Nanobody variants against an NYN domain-containing protein

The target was an NYN domain-containing protein from the Microgenomates group, with this sequence: MKLTRDQVKQVAKEEFHLNLKGQTAVFIDAANLELSAKDLGFKVDYKNLSEWLNNQVKIVFLGFYTARFDTKEHDGFLTLLKRTGYKLITKHLKLIKNRKDGGHLRKANFDVEIAVDVIKRLDVFDNCILFSGDSDFHYLINELKRVGKTVVVASLKYHVAKELVESSDFYLDLRKIRSKIQRSEKKA

The binder was a nanobody, which began as: QVQLVESGGGLVQPGGSLRLSCAASGFDFSSALMIWVRQAPGKGPEWIAYIFGRLKGLRDDSTKGRFTISRDNAKNTLYLQMTSLKPEDTALYYCARKAFTGGGPTYRGPGTQVTVSS

Backbone model:
Amino acid sequence: MKLTRDQVKQVAKEEFHLNLKGQTAVFIDAANLELSAKDLGFKVDYKNLSEWLNNQVKIVFLGFYTARFDTKEHDGFLTLLKRTGYKLITKHLKLIKNRKDGGHLRKANFDVEIAVDVIKRLDVFDNCILFSGDSDFHYLINELKRVGKTVVVASLKYHVAKELVESSDFYLDLRKIRSKIQRSEKKA
Amino acid sequence: QVQLVESGGGLVQPGGSLRLSCAASGFDFSSALMIWVRQAPGKGPEWIAYIFGRLKGLRDDSTKGRFTISRDNAKNTLYLQMTSLKPEDTALYYCARKAFTGGGPTYRGPGTQVTVSS
């Protein structure tokens, strides 16, 4: 990303705002977001993310698409998300052997589920915020724009396909909101 | 005037196949958001599949690999190919043109009954 000198100064002086009018549906690919946050050196606080989003836009859907593991820690995490107001869409990952012995680790892919959920809600939102950089969403974004929806792609530049950025109305680089959504440093 | 008429339902044994058709008129079919929905007795409506421009998809794993949505724009006809049918697929199946601009109404057909029973 290349910023002009003036753009750098403006970013430093102003809080970032989405400035979206109307109703907004949010779709979060957890794996994509968490990978981006990890590469930036932070963990997402999903209560902070929800609060930030609600301060920016009027949310009519806040979807969180994540693999489900059968552990107490993961169940507690999902419970916290649900209580915070996230609508959870999960897949149980089938346990597959590590690739070391010819097995395959299957990762949950939510591209189809996200697309269906977006399509099902076309009559209830004006804006779509997609937390994913997956290029498979390029055609979905084009169809959303064709029917008059505003599309925001939220990701990290190194994890987002060029076509997705070019298709979206706005690109939200996660670096701009890190301070608003990051988890506090761990305490003993 | 939007009109949707389904056909191709009926009684079929478990493991059987059916192809549902939805004849459409009164709108630009090729650019429309078209969906298949089913409603089993005592249950709410369930989205099965959609076609929207170049996109198409199935709702969930229960029908994945067994159902295929397609359309023939020259005939203004939407299809749902169903294979490996199970008793839990028993439902009223209907097509719909879903609004996608400015909140206009969704139009649906009267539906065609699919019954999967021994």

Residues are numbered sequentially along each chain, rather than by an antibody scheme. The site lay mainly on two helical stretches of the target and the loops that follow them. There, the hydrophobic V116, I119, L122, L140 and V147 sat alongside Y139 and the charged K120, D123, E143, R146 and K149.

In the starting binder, L33, W47, Y50 and F52 gathered around target I119, while R54 and L55 lay against target Y139. From CDR3, K98 formed a salt bridge with target D123, and F100 rested on target L122 and V147.

All structures here were predicted, and every binding outcome was computed from them rather than measured. Each trial altered the best design so far, which I call the incumbent.

The first trial combined S31Q in CDR1 with A99H in CDR3. Following these substitutions, the complex showed greatly impaired predicted binding. Binder S31 had only grazed target R146, and A99 had just reached target L122 and D123. The variant could not be placed reliably on the target. Perhaps one of the larger side chains lacked room, but neither was tested alone.

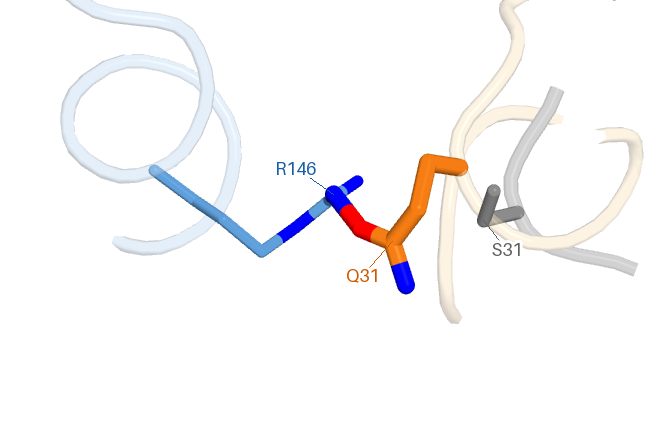
S31Q beside target R146, with the old side chain in gray, the new one in orange and the target in blue. Only one of the repeated predictions is pictured each time, with dashes for its possible hydrogen bonds; the description keeps to bonds found in a majority of the models.

The second trial paired F52K in CDR2 with T101M in CDR3. Judged against the incumbent, they conferred much weaker predicted binding, and no dependable arrangement of the complex emerged. Binder F52 had nestled against target I119, L122, E143 and V147, whereas T101 merely brushed target V147. I would suspect the charge introduced into a largely hydrophobic patch, although this pair could not settle the matter.

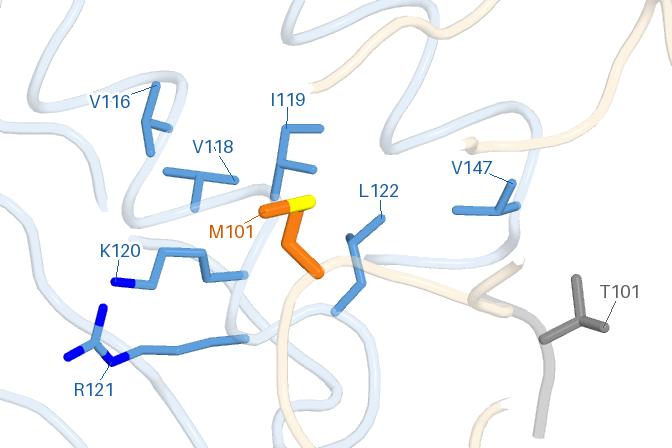
T101M, with the variant laid onto the earlier design's pose, shown with target residues including I119, L122 and V147.

In the third trial, the binder was changed by R59P in CDR2 and F100Y in CDR3. What followed was an enhancement of predicted binding. Binder R59 had held its positive charge near target K120. Proline removed that charge and settled against target V116 and K120, although binder K98 lost its own contact with that lysine. Tyrosine at 100 covered target L122 and V147, as phenylalanine had. Relief of repulsion is a plausible explanation, but the substitutions came together, and both were carried forward.

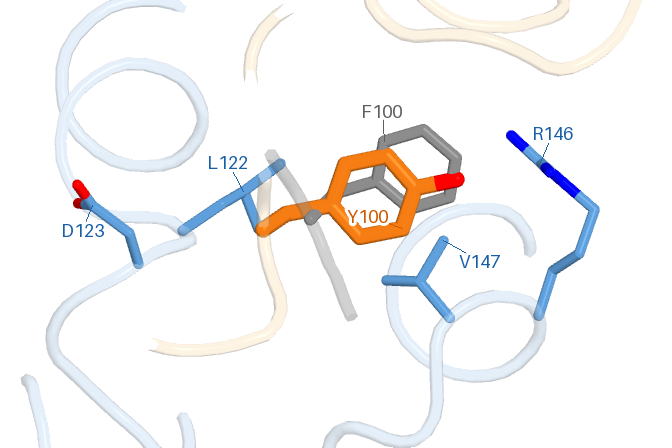
F100Y with target L122, D123, R146 and V147.

Next, F52T in CDR2 left the binder's predicted hold on the target far looser than the new incumbent's. The model found no trustworthy placement. Threonine is short and partly polar, and probably could not span target I119, L122, E143 and V147 as the phenyl ring had. Here, losing the ring was costly even without adding a charge.

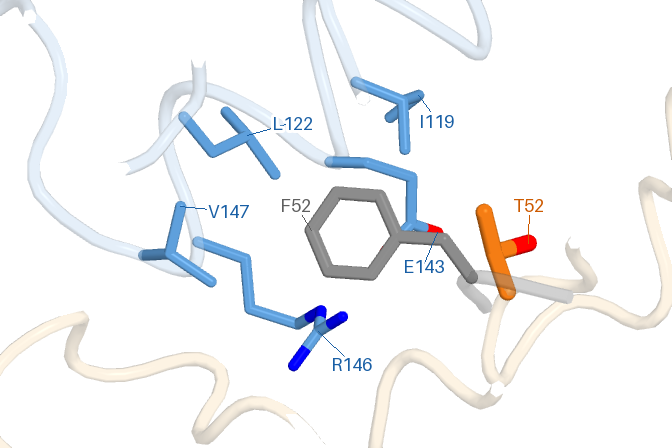
F52T, superimposed on the earlier design's pose, with target I119, L122, E143, R146 and V147.

The fifth trial made S31D in CDR1 and Y100N in CDR3. Following these, the complex showed impaired binding in the prediction. Yet binder D31 kept the serine's backbone hydrogen bond to target R146 and added packing and a salt bridge there. Binder N100 still touched target L122 and V147, and gained a backbone hydrogen bond to target K149. The contacts alone did not explain the loss. One possibility is that a polar amide made a poor cover for two hydrophobic side chains.

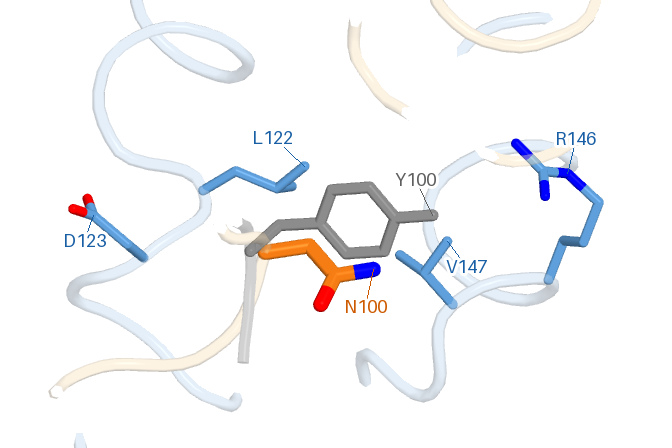
Y100N with target L122, D123, R146 and V147.

The sixth trial tested Y100D alone. Judged against the incumbent, it conferred sharply diminished predicted binding. Where tyrosine had lain over target L122 and V147, the aspartate variant had no reliable bound arrangement. A carboxylate is costly to strip of water against a hydrophobic surface, and nearby target D123 may also have repelled it.

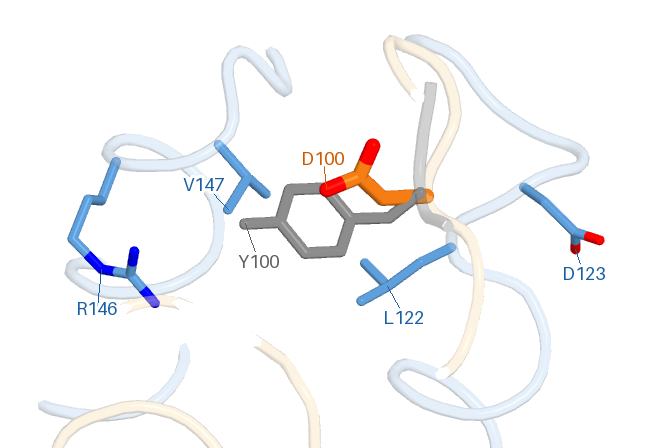
Y100D with target L122, D123, R146 and V147.

The binder was then changed by K98T in CDR3, and what followed was a large predicted impairment. Binder K98 had formed the salt bridge with target D123, and without it the model could not position the nanobody with confidence. Threonine has neither the reach nor the charge of lysine, so I infer that this pairing helped anchor the loop.

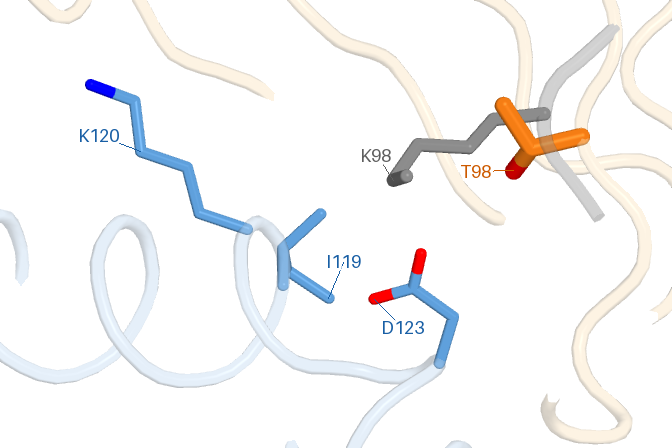
K98T, overlaid on the earlier design's pose, with target I119, K120 and D123.

In the eighth trial, Y50I in CDR2 left the modelled hold on the target much looser. The tyrosine had leaned on target V116 and I119, while the isoleucine variant yielded no convincing complex. Hydrophobic character alone was apparently insufficient. A shorter, branched side chain may not have matched the reach and flat face of the ring.

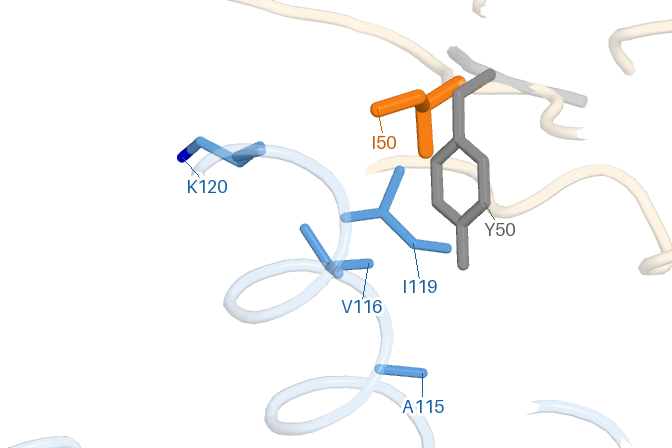
Y50I with target A115, V116, I119 and K120.

The ninth trial made Y100V in CDR3. Following it, the complex showed improved predicted binding. Valine preserved the packing against target L122 and V147 and gained a backbone hydrogen bond to target K149. Further along the loop, binder G102 gained a hydrogen bond between its backbone and that of target D123. A compact hydrophobic residue may have let the loop settle more closely. The bond to target K149 was unlikely to be the whole reason, since asparagine had made it too. V100 joined P59 in the incumbent.

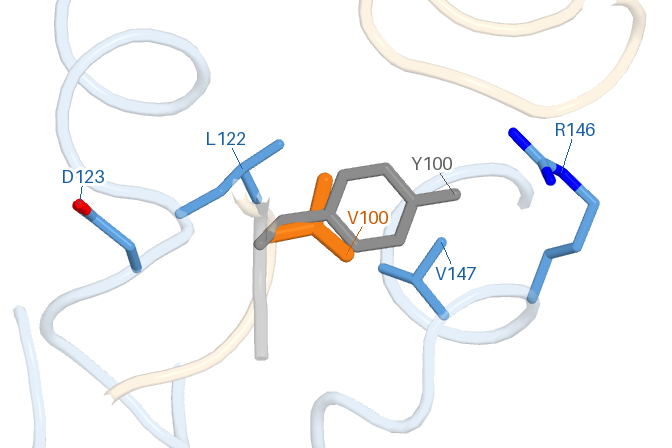
Y100V with target L122, D123, R146 and V147.

Judged against that incumbent, the neighboring CDR3 substitution T101K conferred essentially no change in predicted binding. Threonine had skimmed target L122, D123 and K149, and lysine did likewise while also brushing target V147. The new charge found no salt bridge, consistent with a side chain at the margin of the interface.

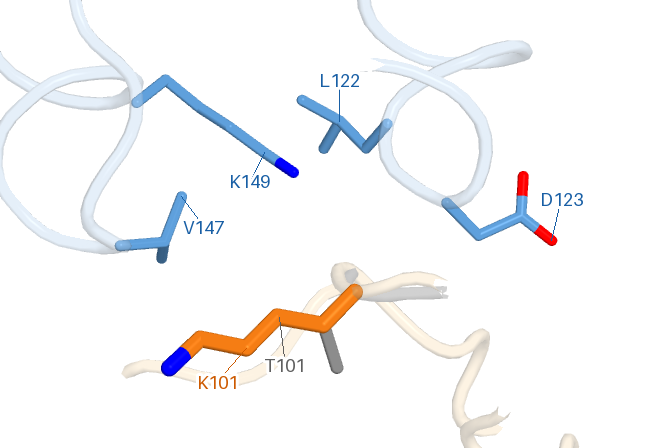
T101K with target L122, D123, V147 and K149.

In the eleventh trial, CDR2 was changed by Y50M and F52W. What followed for predicted binding was a severe impairment. Methionine retained the contacts with target V116 and I119, and tryptophan added target L140 and L144 to those phenylalanine had made. Elsewhere, binder L58 gained contact with target A115, but W47 came off target I119, P59 came off target V116, and V100 lost its bond to target K149. Binder D61 also approached the like charge of target E113. The larger ring may have shifted the whole binder, though the loss of the tyrosine could equally have contributed.

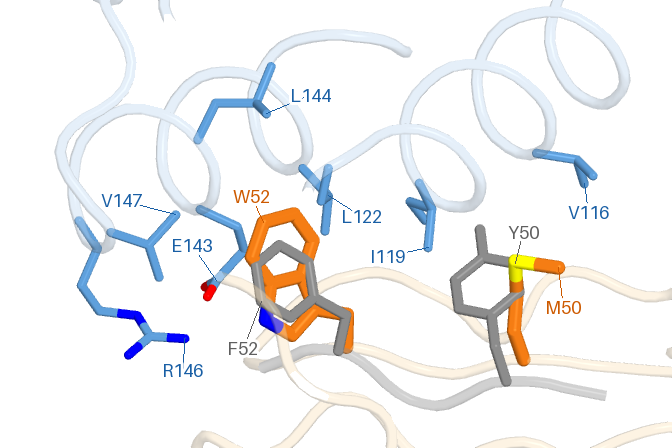
Y50M and F52W with target residues including V116, I119, L122, E143 and L144.

Back in CDR3, V100H left the binder's computed hold far looser than the incumbent's. Histidine kept valine's contacts with target L122 and V147 and the backbone bond to target K149, but the bond between binder G102 and target D123 disappeared. Size alone seemed an incomplete explanation, because phenylalanine and tyrosine had been accommodated here. A ring both bulkier and more polar than valine may have suited neither the loop nor the hydrophobic patch.

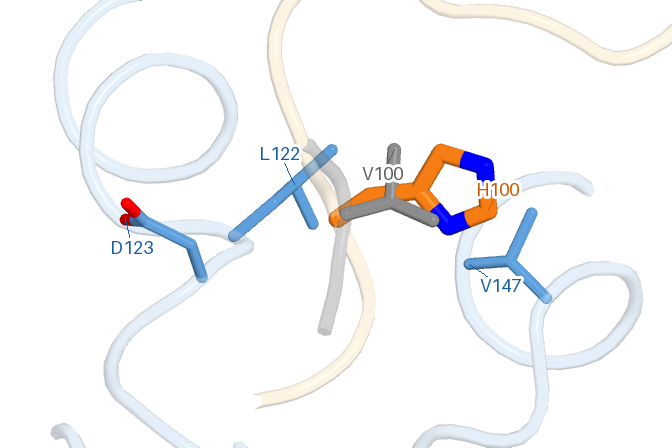
V100H with target L122, D123 and V147.

Following L55I in CDR2, the complex showed roughly unchanged predicted binding. Both side chains lay against target Y139 and L140, with isoleucine trading target E143 for I119, and binder P59 regained contact with target K120. Similar size and hydrophobicity probably made this an even exchange. The incumbent kept its leucine.

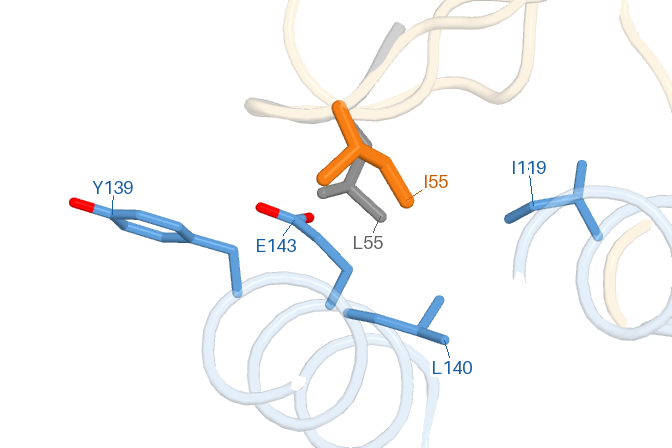
L55I with target I119, Y139, L140 and E143.

The fourteenth trial made G102R in CDR3. Judged against the incumbent, it conferred improved predicted binding. Glycine had offered only its backbone bond to target D123. Arginine extended across target Q23, D123, V124, F125 and D126, forming a salt bridge with the last. The backbone bond to target D123 passed to binder G103, and binder K98 again met target K120. The long, positive side chain appeared to recruit additional surface while the loop stayed attached. R102 was carried forward.

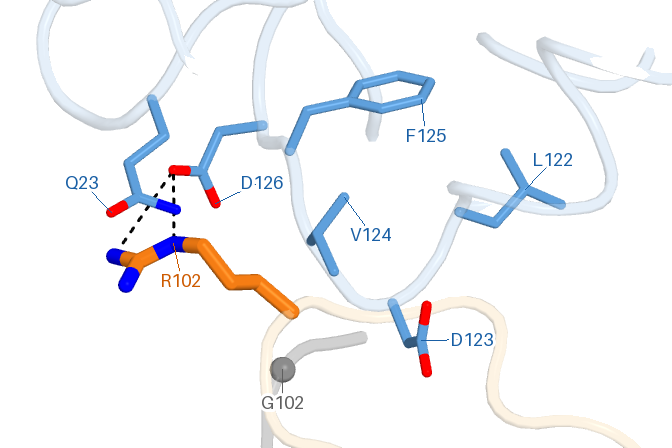
G102R with target Q23, L122, D123, V124, F125 and D126.

The binder was next changed by A99D and R102G, both in CDR3, and a predicted impairment followed. Glycine gave up the arginine's packing and its salt bridge with target D126, and scarcely reached target D123. Aspartate at 99 put a negative charge near that same D123, which alanine had only grazed. Binder G103 lost its backbone bond and K98 its contact with target K120, although Y50 regained target V116. The previous trial suggested that removing arginine could account for a loss, so the aspartate's share remained uncertain.

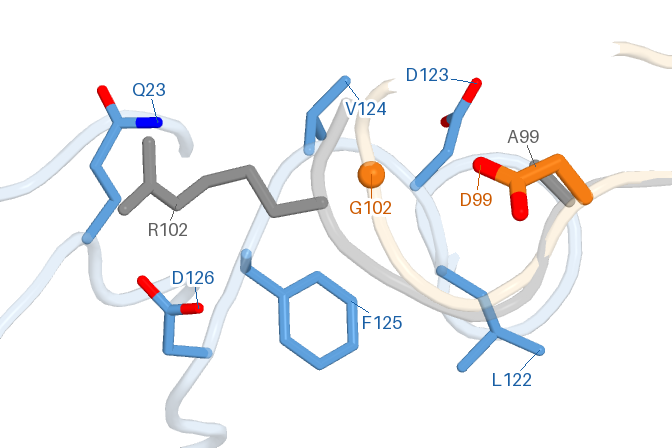
A99D and R102G with target Q23, L122, D123, V124, F125 and D126.

In the sixteenth trial, T101M in CDR3 left the predicted hold about as it was. Methionine, like threonine, made only glancing contact with target L122, D123, V147 and K149, and it was not retained. This tolerance pointed toward F52K as the trouble in the second trial, although the surrounding design had changed since then.

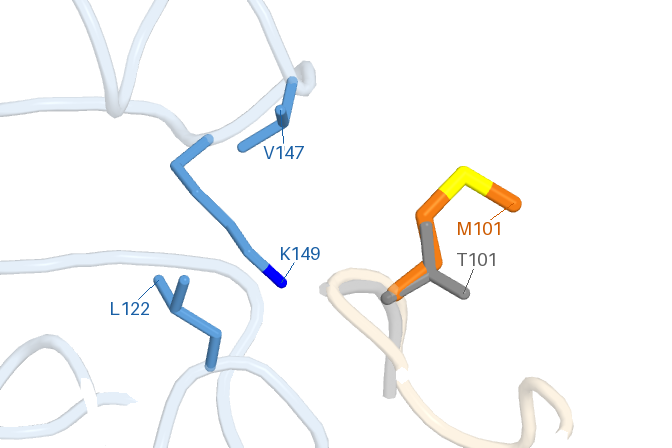
T101M with target L122, V147 and K149.

The best design overall was therefore that of the fourteenth trial. It differed from the start by R59P, F100V and G102R, had a confidently modelled interface, and was predicted to bind far better. Its sequence was: QVQLVESGGGLVQPGGSLRLSCAASGFDFSSALMIWVRQAPGKGPEWIAYIFGRLKGLPDDSTKGRFTISRDNAKNTLYLQMTSLKPEDTALYYCARKAVTRGGPTYRGPGTQVTVSS

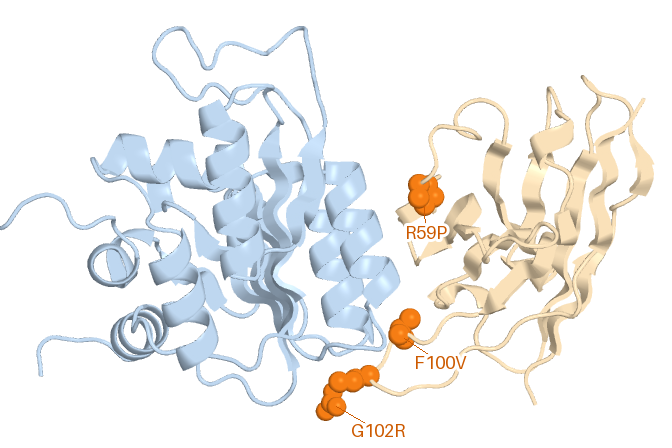
The whole final complex, with the target in pale blue, the binder in pale orange and the side chains that differ from the start as orange spheres.

So what did this target want from a binder? The predictions favored a hydrophobic center around target I119, built from binder L33, W47, Y50 and F52. Every variant that replaced Y50 or F52 fared far worse, whereas position 55 accepted leucine or isoleucine. In CDR3, they favored a compact hydrophobic valine at 100 against target L122 and V147, flanked by long positive side chains, K98 for target D123 and R102 for target D126. They also favored an uncharged proline at 59 near target V116 and K120, though that substitution was never isolated. Binder position 101 tolerated threonine, lysine or methionine.

The predictions argued against aspartate, histidine and probably asparagine at binder position 100, and against giving up either CDR3 salt bridge. More tentatively, they argued against enlarging binder residues 31 and 99 together, and against placing like charges beside target K120 or D123. They also cautioned against judging a side chain by its own contacts, since several variants kept or added contacts locally and were still predicted to bind worse.